# Side-chain swaps in a minibinder against RocR

The binder covers a surface of the *Piscirickettsia* arginine utilization regulatory protein RocR made of strands, flanking helices and nearby loops. Every structure and binding outcome here comes from computation rather than experiment.

Target sequence: MPHTNYKLLTANKLIAMSKYEYSLYISPLKYNIEDDINYIQQLSELLKSRLALTLLIPARKLPKKNQENEQTVLDDKILEYAYEKLTAAGRLLKISQQDLYLHTGECPYTLLEYALSYTRPDLVILPSSLSFEEEWHFYKTITDKDIPILKLTAP

Starting binder, 87 residues: MSAIKKARKALNKLIDKAEKNGGNAKKELEEFKKYAFEANKELSKKDRKDLLKRIKKAVKKFKKSPGEIGKLGMKLDLFLQYLERQQ

Computed backbone of the complex, before any changes:
């Protein structure tokens, strides 16, 4: 039986519109993209749009470039981890390397805005794990750009 | 040699080394970053735009490949983003 949870009903409505060319999944690095893989895969099959993945790396948890050597080492470790997460998800979802993105910056909400202007998606898919505060700010930022949102929900 | 010439030469060296060594070009990436950062301080708007365009082309080329070359492309893309935000 096809499941009727919020994610599938929302996805079916979006498919009936069938006008999205470039969908973007955006998640802060601290959340586990693997929790959403099955839902993204199901959604990808329904949407038939090109799909991109972005992980946001907030600089507040990374050392600043006050001391270049220290910041480079820590940035490389975090970047390696983020890259491994991103490319593993991309392989499972069969997403082109060209459609995998990392962004780093000081503020997650400014970073989200930058990511949207960089990728220029016409649909944003949000991870199941966002806090209420993050969800509210992300919704505001994305809707201010007139981009529809599909929020994944925890089962 | 001028800062922009050093940066362009370092970028070409990075591209060549990455392709020959399957993406193993960490020294060349750091050398390029150094010269590009120094050049960015003194470049005209035109030369800076050209440098950023050259980096973007390299990023697109590297990201076509999986594995270490693709990873190098992602690192270069983050450096490009850093340079773009310095203005």
């Amino acid at each position: 039986m096809p499941h009727t949870n919020y994610k599938l009903l929302t996805a079916n409505k979006l498919i009936a519109m069938s006008k999205y060319e470039y969908s973007l999944y955006i998640s802060p690095l601290k959340y586990n993209i693997e929790d959403d893989i099955n839902y993204i895969q199901q959604l990808s099959e329904l949407l038939k749009s090109r799909l991109a993945l972005t992980l946001l790396i907030p600089a507040r948890k990374l050392p600043k470039k006050n001391q270049e050597n220290e910041q480079t080492v820590l940035d490389d470790k975090i970047l390696e981890y983020a890259y491994e997460k991103l490319t593993a998800a991309g392989r499972l979802l069969k997403i082109s390397q060209q459609d995998l993105y990392l962004h780093t910056g000081e503020c997650p909400y400014t970073l989200l805005e930058y990511a949207l202007s960089y990728t220029r998606p016409d649909l944003v898919i949000l991870p199941s794990s966002l806090s209420f505060e993050e969800e509210w700010h992300f919704y505001k930022t994305i809707t201010d750009k007139d981009i529809p949102i599909l929020k994944l929900t925890a089962p | 040699m001028s800062a922009i010439k050093k940066a362009r030469k370092a970028l070409n060296k990075l591209i060549d080394k990455a392709e020959k060594n399957g993406g193993n070009a960490k020294k060349e990436l750091e050398e390029f970053k150094k010269y590009a950062f120094e050049a960015n301080k003194e470049l005209s708007k035109k030369d800076r735009k050209d440098l950023l365009k050259r980096i973007k082309k390299a990023v697109k080329k590297f990201k076509k490949s999986p594995g270490e070359i693709g990873k190098l492309g992602m690192k270069l893309d983050l450096f490009l983003q850093y340079l773009e935000r310095q203005q």

The binder's fourth helix lies against target Y83, L100 to T104, Y114 and Y118, while its third helix and the following loop meet target Q97 and Q98. Each step swaps binder residues and is compared with the baseline, the best design so far.

## Step 1: K56R/K64D

In helix 3, K56 has no steady contact and K64 grazes target Q98. Predicted binding is about the same, and the baseline stays. D64 hydrogen-bonds to and packs against Q98, to no evident benefit, while R56 remains out of contact.

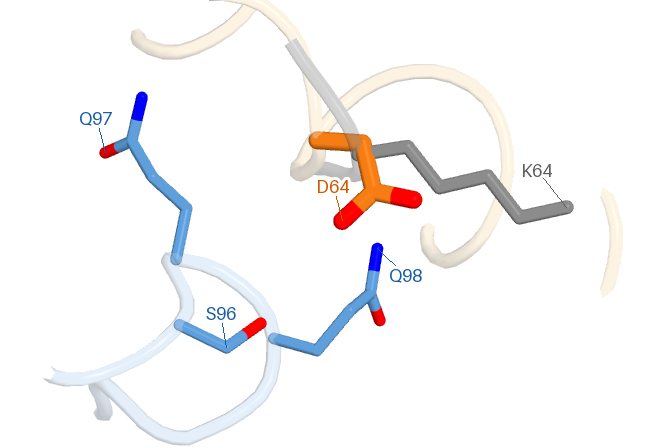
K64D beside target Q97 and Q98, with the old side chain gray, the new one orange and target residues blue. Only one of the repeated predictions is pictured each time, with dashes for its possible hydrogen bonds; the discussion ignores those that don't recur across predictions.

## Step 2: M74F/L78I

In helix 4, M74 rests on target Y83, L100 and L102, and L78 on target L79 and L102 to T104. The pair is predicted to bind better and becomes the baseline. F74 adds target T87, I78 keeps only L102 and T104, and binder K63 gains a hydrogen bond to the target Q97 backbone. The ring may fill this largely nonpolar patch better, though neither swap can be credited alone.

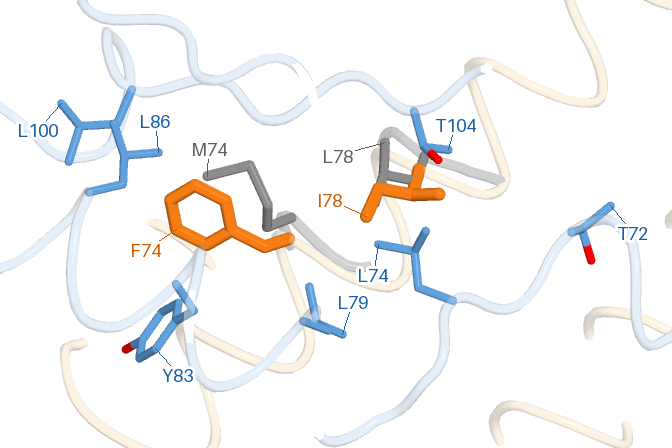
M74F/L78I among target L79, Y83, L100 and T104.

## Step 3: S65N/Q81E

The backbone of loop residue S65 hydrogen-bonds to target Q97. Q81, in helix 4, bonds to target H103 and the L102 backbone and touches Y114. Predicted binding is much weaker, so both swaps are dropped. N65 keeps its bond, but E81 trades the L102 backbone for that of T104, and binder K63 loses its bond to Q97. Losing the glutamine amide is a plausible cause, unproven by this pair.

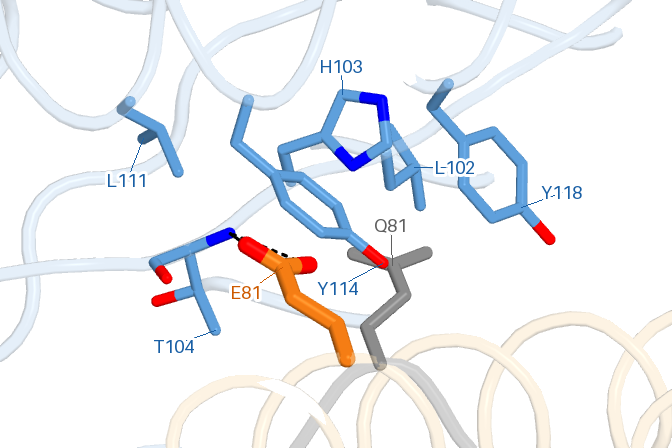
Q81E near target L102, H103, T104 and Y114.

## Step 4: E84I

E84, late in helix 4, hydrogen-bonds to target Y114. The swap is predicted to be advantageous and is carried forward. I84 packs against target Y118, as binder D77 now does, and binder F74 reaches target Q97, although the K63 bond gained in step 2 and Q81's contact with Y114 lapse. A nonpolar side chain probably suits the tyrosine ring better than a charged one.

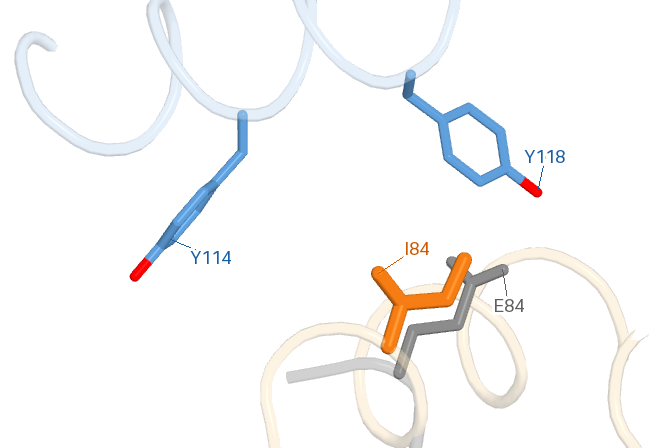
E84I beside target Y114 and Y118.

## Step 5: E30Q

E30, in helix 2, makes no lasting contact with the target. The swap is predicted to be tolerated, without displacing the baseline. Q30 only brushes target T72 and binder I78 picks up target L79, so this peripheral charge appears unimportant.

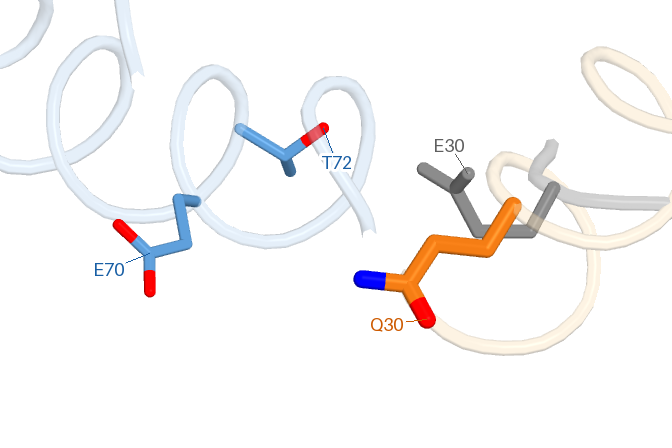
E30Q near target E70 and T72.

## Step 6: A3K/K75R

A3, in helix 1, is out of contact, while K75, in helix 4, leans on target L79. Predicted binding is essentially unchanged, and neither swap is kept. K3 finds no partner. R75 retains L79 and adds a salt bridge to target D76, which may be worth little if exposed to water.

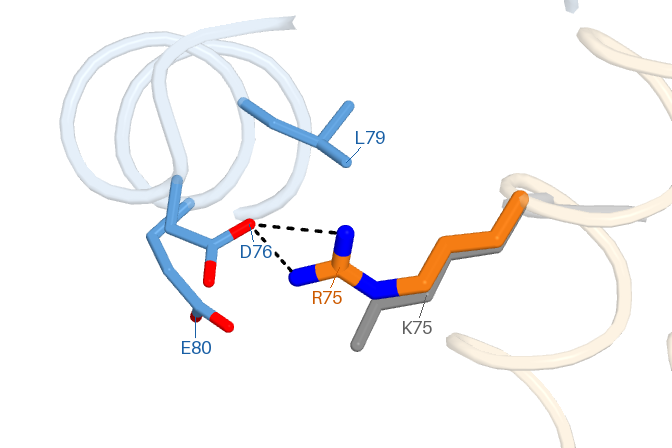
K75R beside target D76, L79 and E80.

## Step 7: K56R/K75R

This pair combines the swap at noncontacting K56 with the one at K75, which touches target L79. The design is predicted to bind about as well as the baseline, which stands. R75 again pairs with target D76, now without L79, and again the salt bridge brings no visible gain.

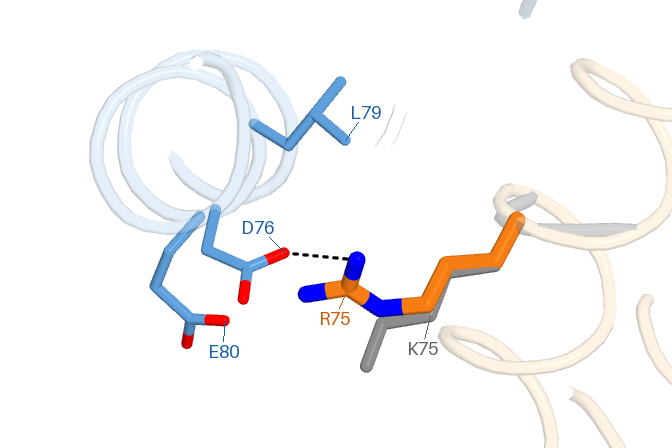
K75R with target D76, L79 and E80.

## Step 8: D77V

D77, in helix 4, both hydrogen-bonds to and packs against target Y118. The variant is a far poorer predicted binder and is discarded. Valine keeps the packing but cannot bond to the tyrosine. Despite a few new contacts elsewhere, binder Q81 loses target Y118 and the L102 backbone, and binder F74 loses target T87. The aspartate probably helps seat the whole helix.

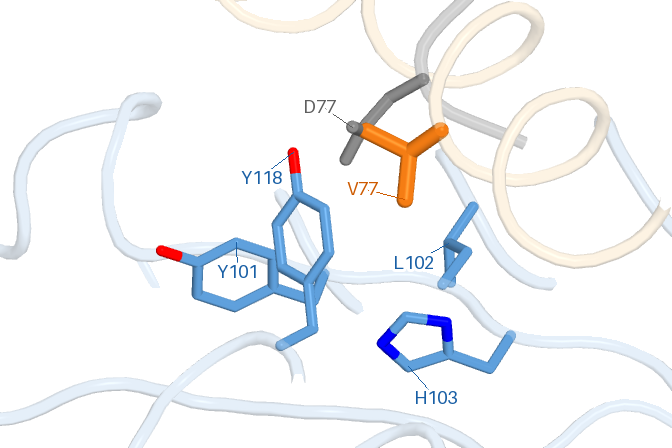
D77V near target L102, H103 and Y118.

## Step 9: Q81E

Q81 now bonds to target H103 and the L102 backbone and rests on H103 and Y118. On its own, the swap is predicted to be severely damaging and is rejected. E81 keeps H103 and shifts toward Y114, but loses the backbone bond. Glutamate cannot donate a hydrogen bond to a backbone carbonyl as glutamine can, which could also explain step 3.

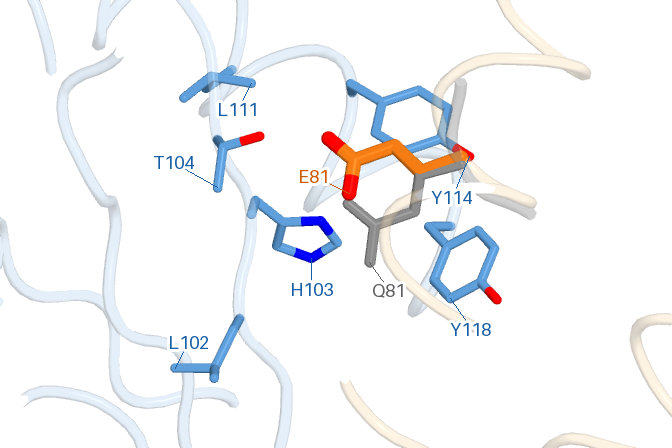
Q81E with target L102, H103, Y114 and Y118.

## Step 10: F74Y

F74 sits among target Y83, T87, Q97, L100 and L102. Tyrosine is predicted to bind worse, so phenylalanine stays. Y74 forms hydrogen bonds to Q97 and its backbone, while binder K63 and S65 lose their backbone bonds to that residue. The added hydroxyl seems to disrupt an existing arrangement.

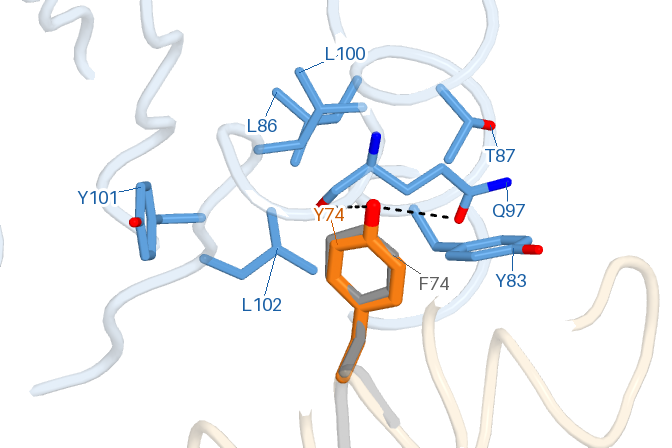
F74Y among target Y83, T87, Q97, L100 and L102.

## Step 11: K71I/L80I

In helix 4, K71 forms a salt bridge with target E80 and lies against Y83, while binder L80 skims target Y118. Predicted binding is far weaker, and the baseline holds. I71 keeps Y83 but loses the bridge, I80 stays marginal, and binder K63, S65 and F74 lose contacts with target Q97. The lost charge pair is the likelier cause, though it is not isolated.

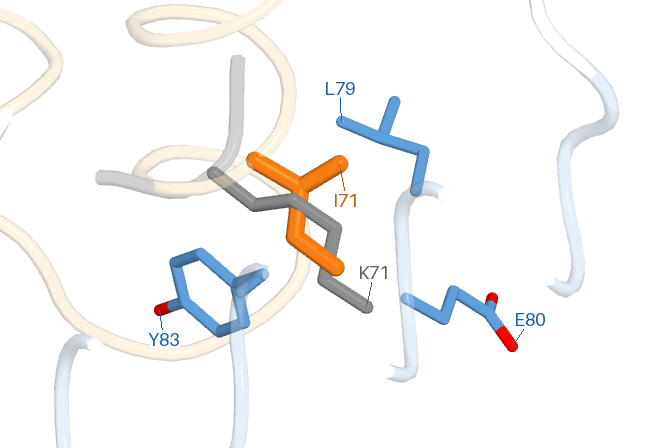
K71I beside target L79, E80 and Y83.

## Step 12: Y82V

Y82, in helix 4, packs against target loop residue T72 and hydrogen-bonds to its backbone. The variant is a poorer predicted binder and is set aside. V82 has no steady contact, presumably because it is too short to reach the loop.

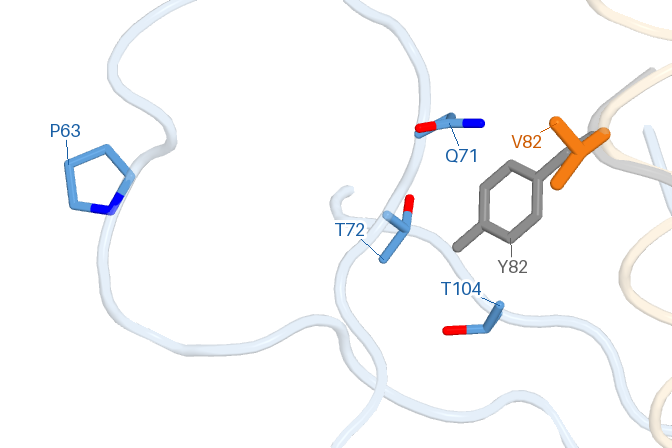
Y82V near target Q71, T72 and T104.

## Step 13: K63L

K63, in helix 3, lies along target Q97 and Q98, bonding to the L100 backbone and, through its own backbone, to Q97. Leucine is predicted to bind worse and is not retained. It keeps the Q97 bond and Q98 packing but loses L100, probably for want of lysine's amino group. Binder K60 and K75 also release target Q98 and L79, respectively.

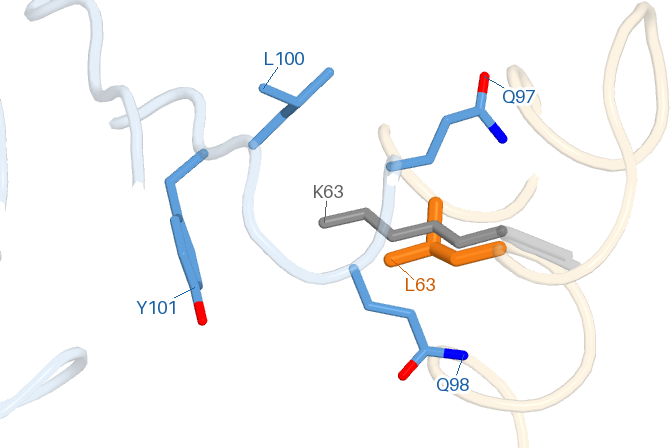
K63L beside target Q97, Q98 and L100.

## Step 14: K75L

K75's one steady partner is target L79. The swap is predicted to be tolerated, leaving the baseline in place. L75 makes the same contact, suggesting that this position needs no charge.

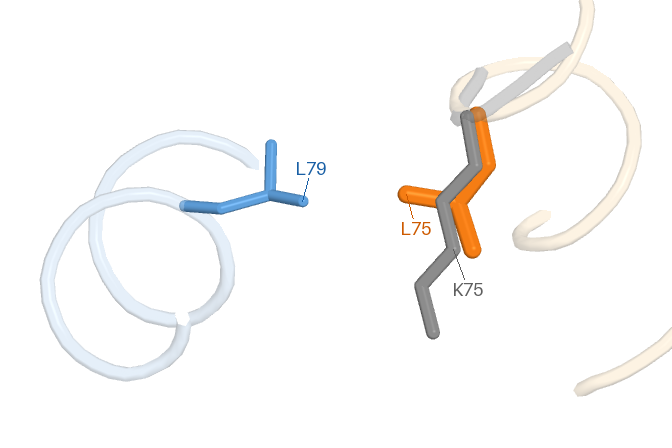
K75L against target L79.

## Step 15: K63S/R85V

K63 contacts target Q97, Q98 and L100, while R85, in helix 4, bonds to the target T104 backbone and rests on Y114. The pair is predicted to bind far worse and is rejected. The modelled complex is too uncertain to assign new contacts. Shortening both side chains plausibly removes anchors at opposite ends of the interface, but their shares are unknown.

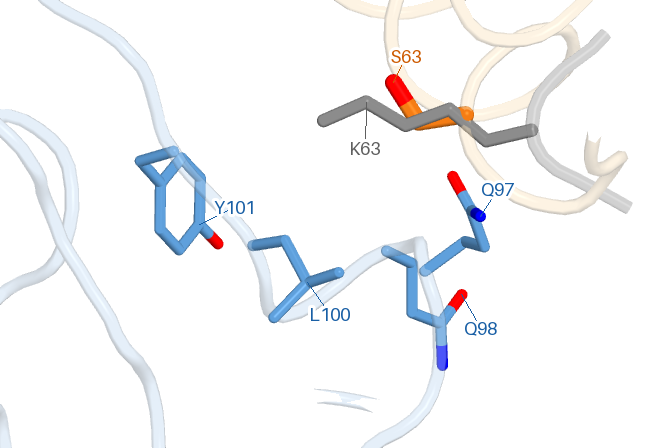
K63S near target Q97, Q98 and L100.

## Final design: M74F/L78I/E84I

The best design is the baseline from step 4. Its predicted binding is much stronger than that of the start, and its interface is modelled with confidence.

Final binder: MSAIKKARKALNKLIDKAEKNGGNAKKELEEFKKYAFEANKELSKKDRKDLLKRIKKAVKKFKKSPGEIGKLGFKLDIFLQYLIRQQ

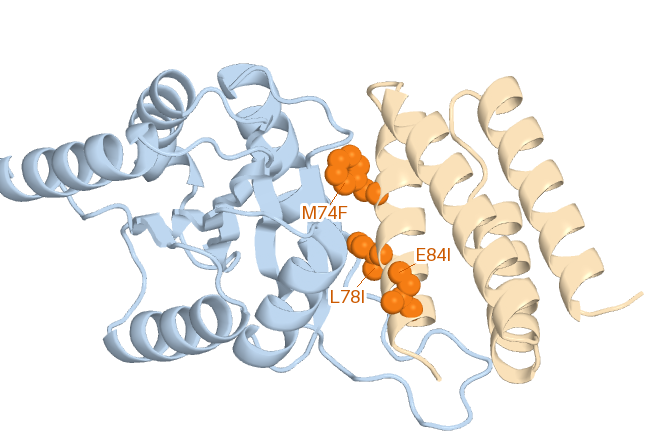
The final complex, with the target pale blue, the binder pale orange and side chains that differ from the start as orange spheres.

## What the target wants

The predictions favor a fourth helix combining nonpolar packing with precise polar contacts. Binder F74 and I78, adopted together, cover the patch around target Y83, L100 and L102, and I84 covers target Y118. Binder D77 supplies an acceptor for Y118, and Q81 a neutral amide for the L102 backbone and H103.

At the edges, the predictions favor long side chains that can hydrogen-bond to target backbone: K63 to L100 and Y82 to T72. Binder K71, paired with target E80, and R85, bonded to target T104, also look worth keeping, on evidence from double swaps only. Binder positions 3, 30, 56, 64 and 75 appear permissive.

The predictions argue against a negative charge at binder position 81, a hydroxyl on the ring at 74, and aliphatic replacements at 63, 77 or 82.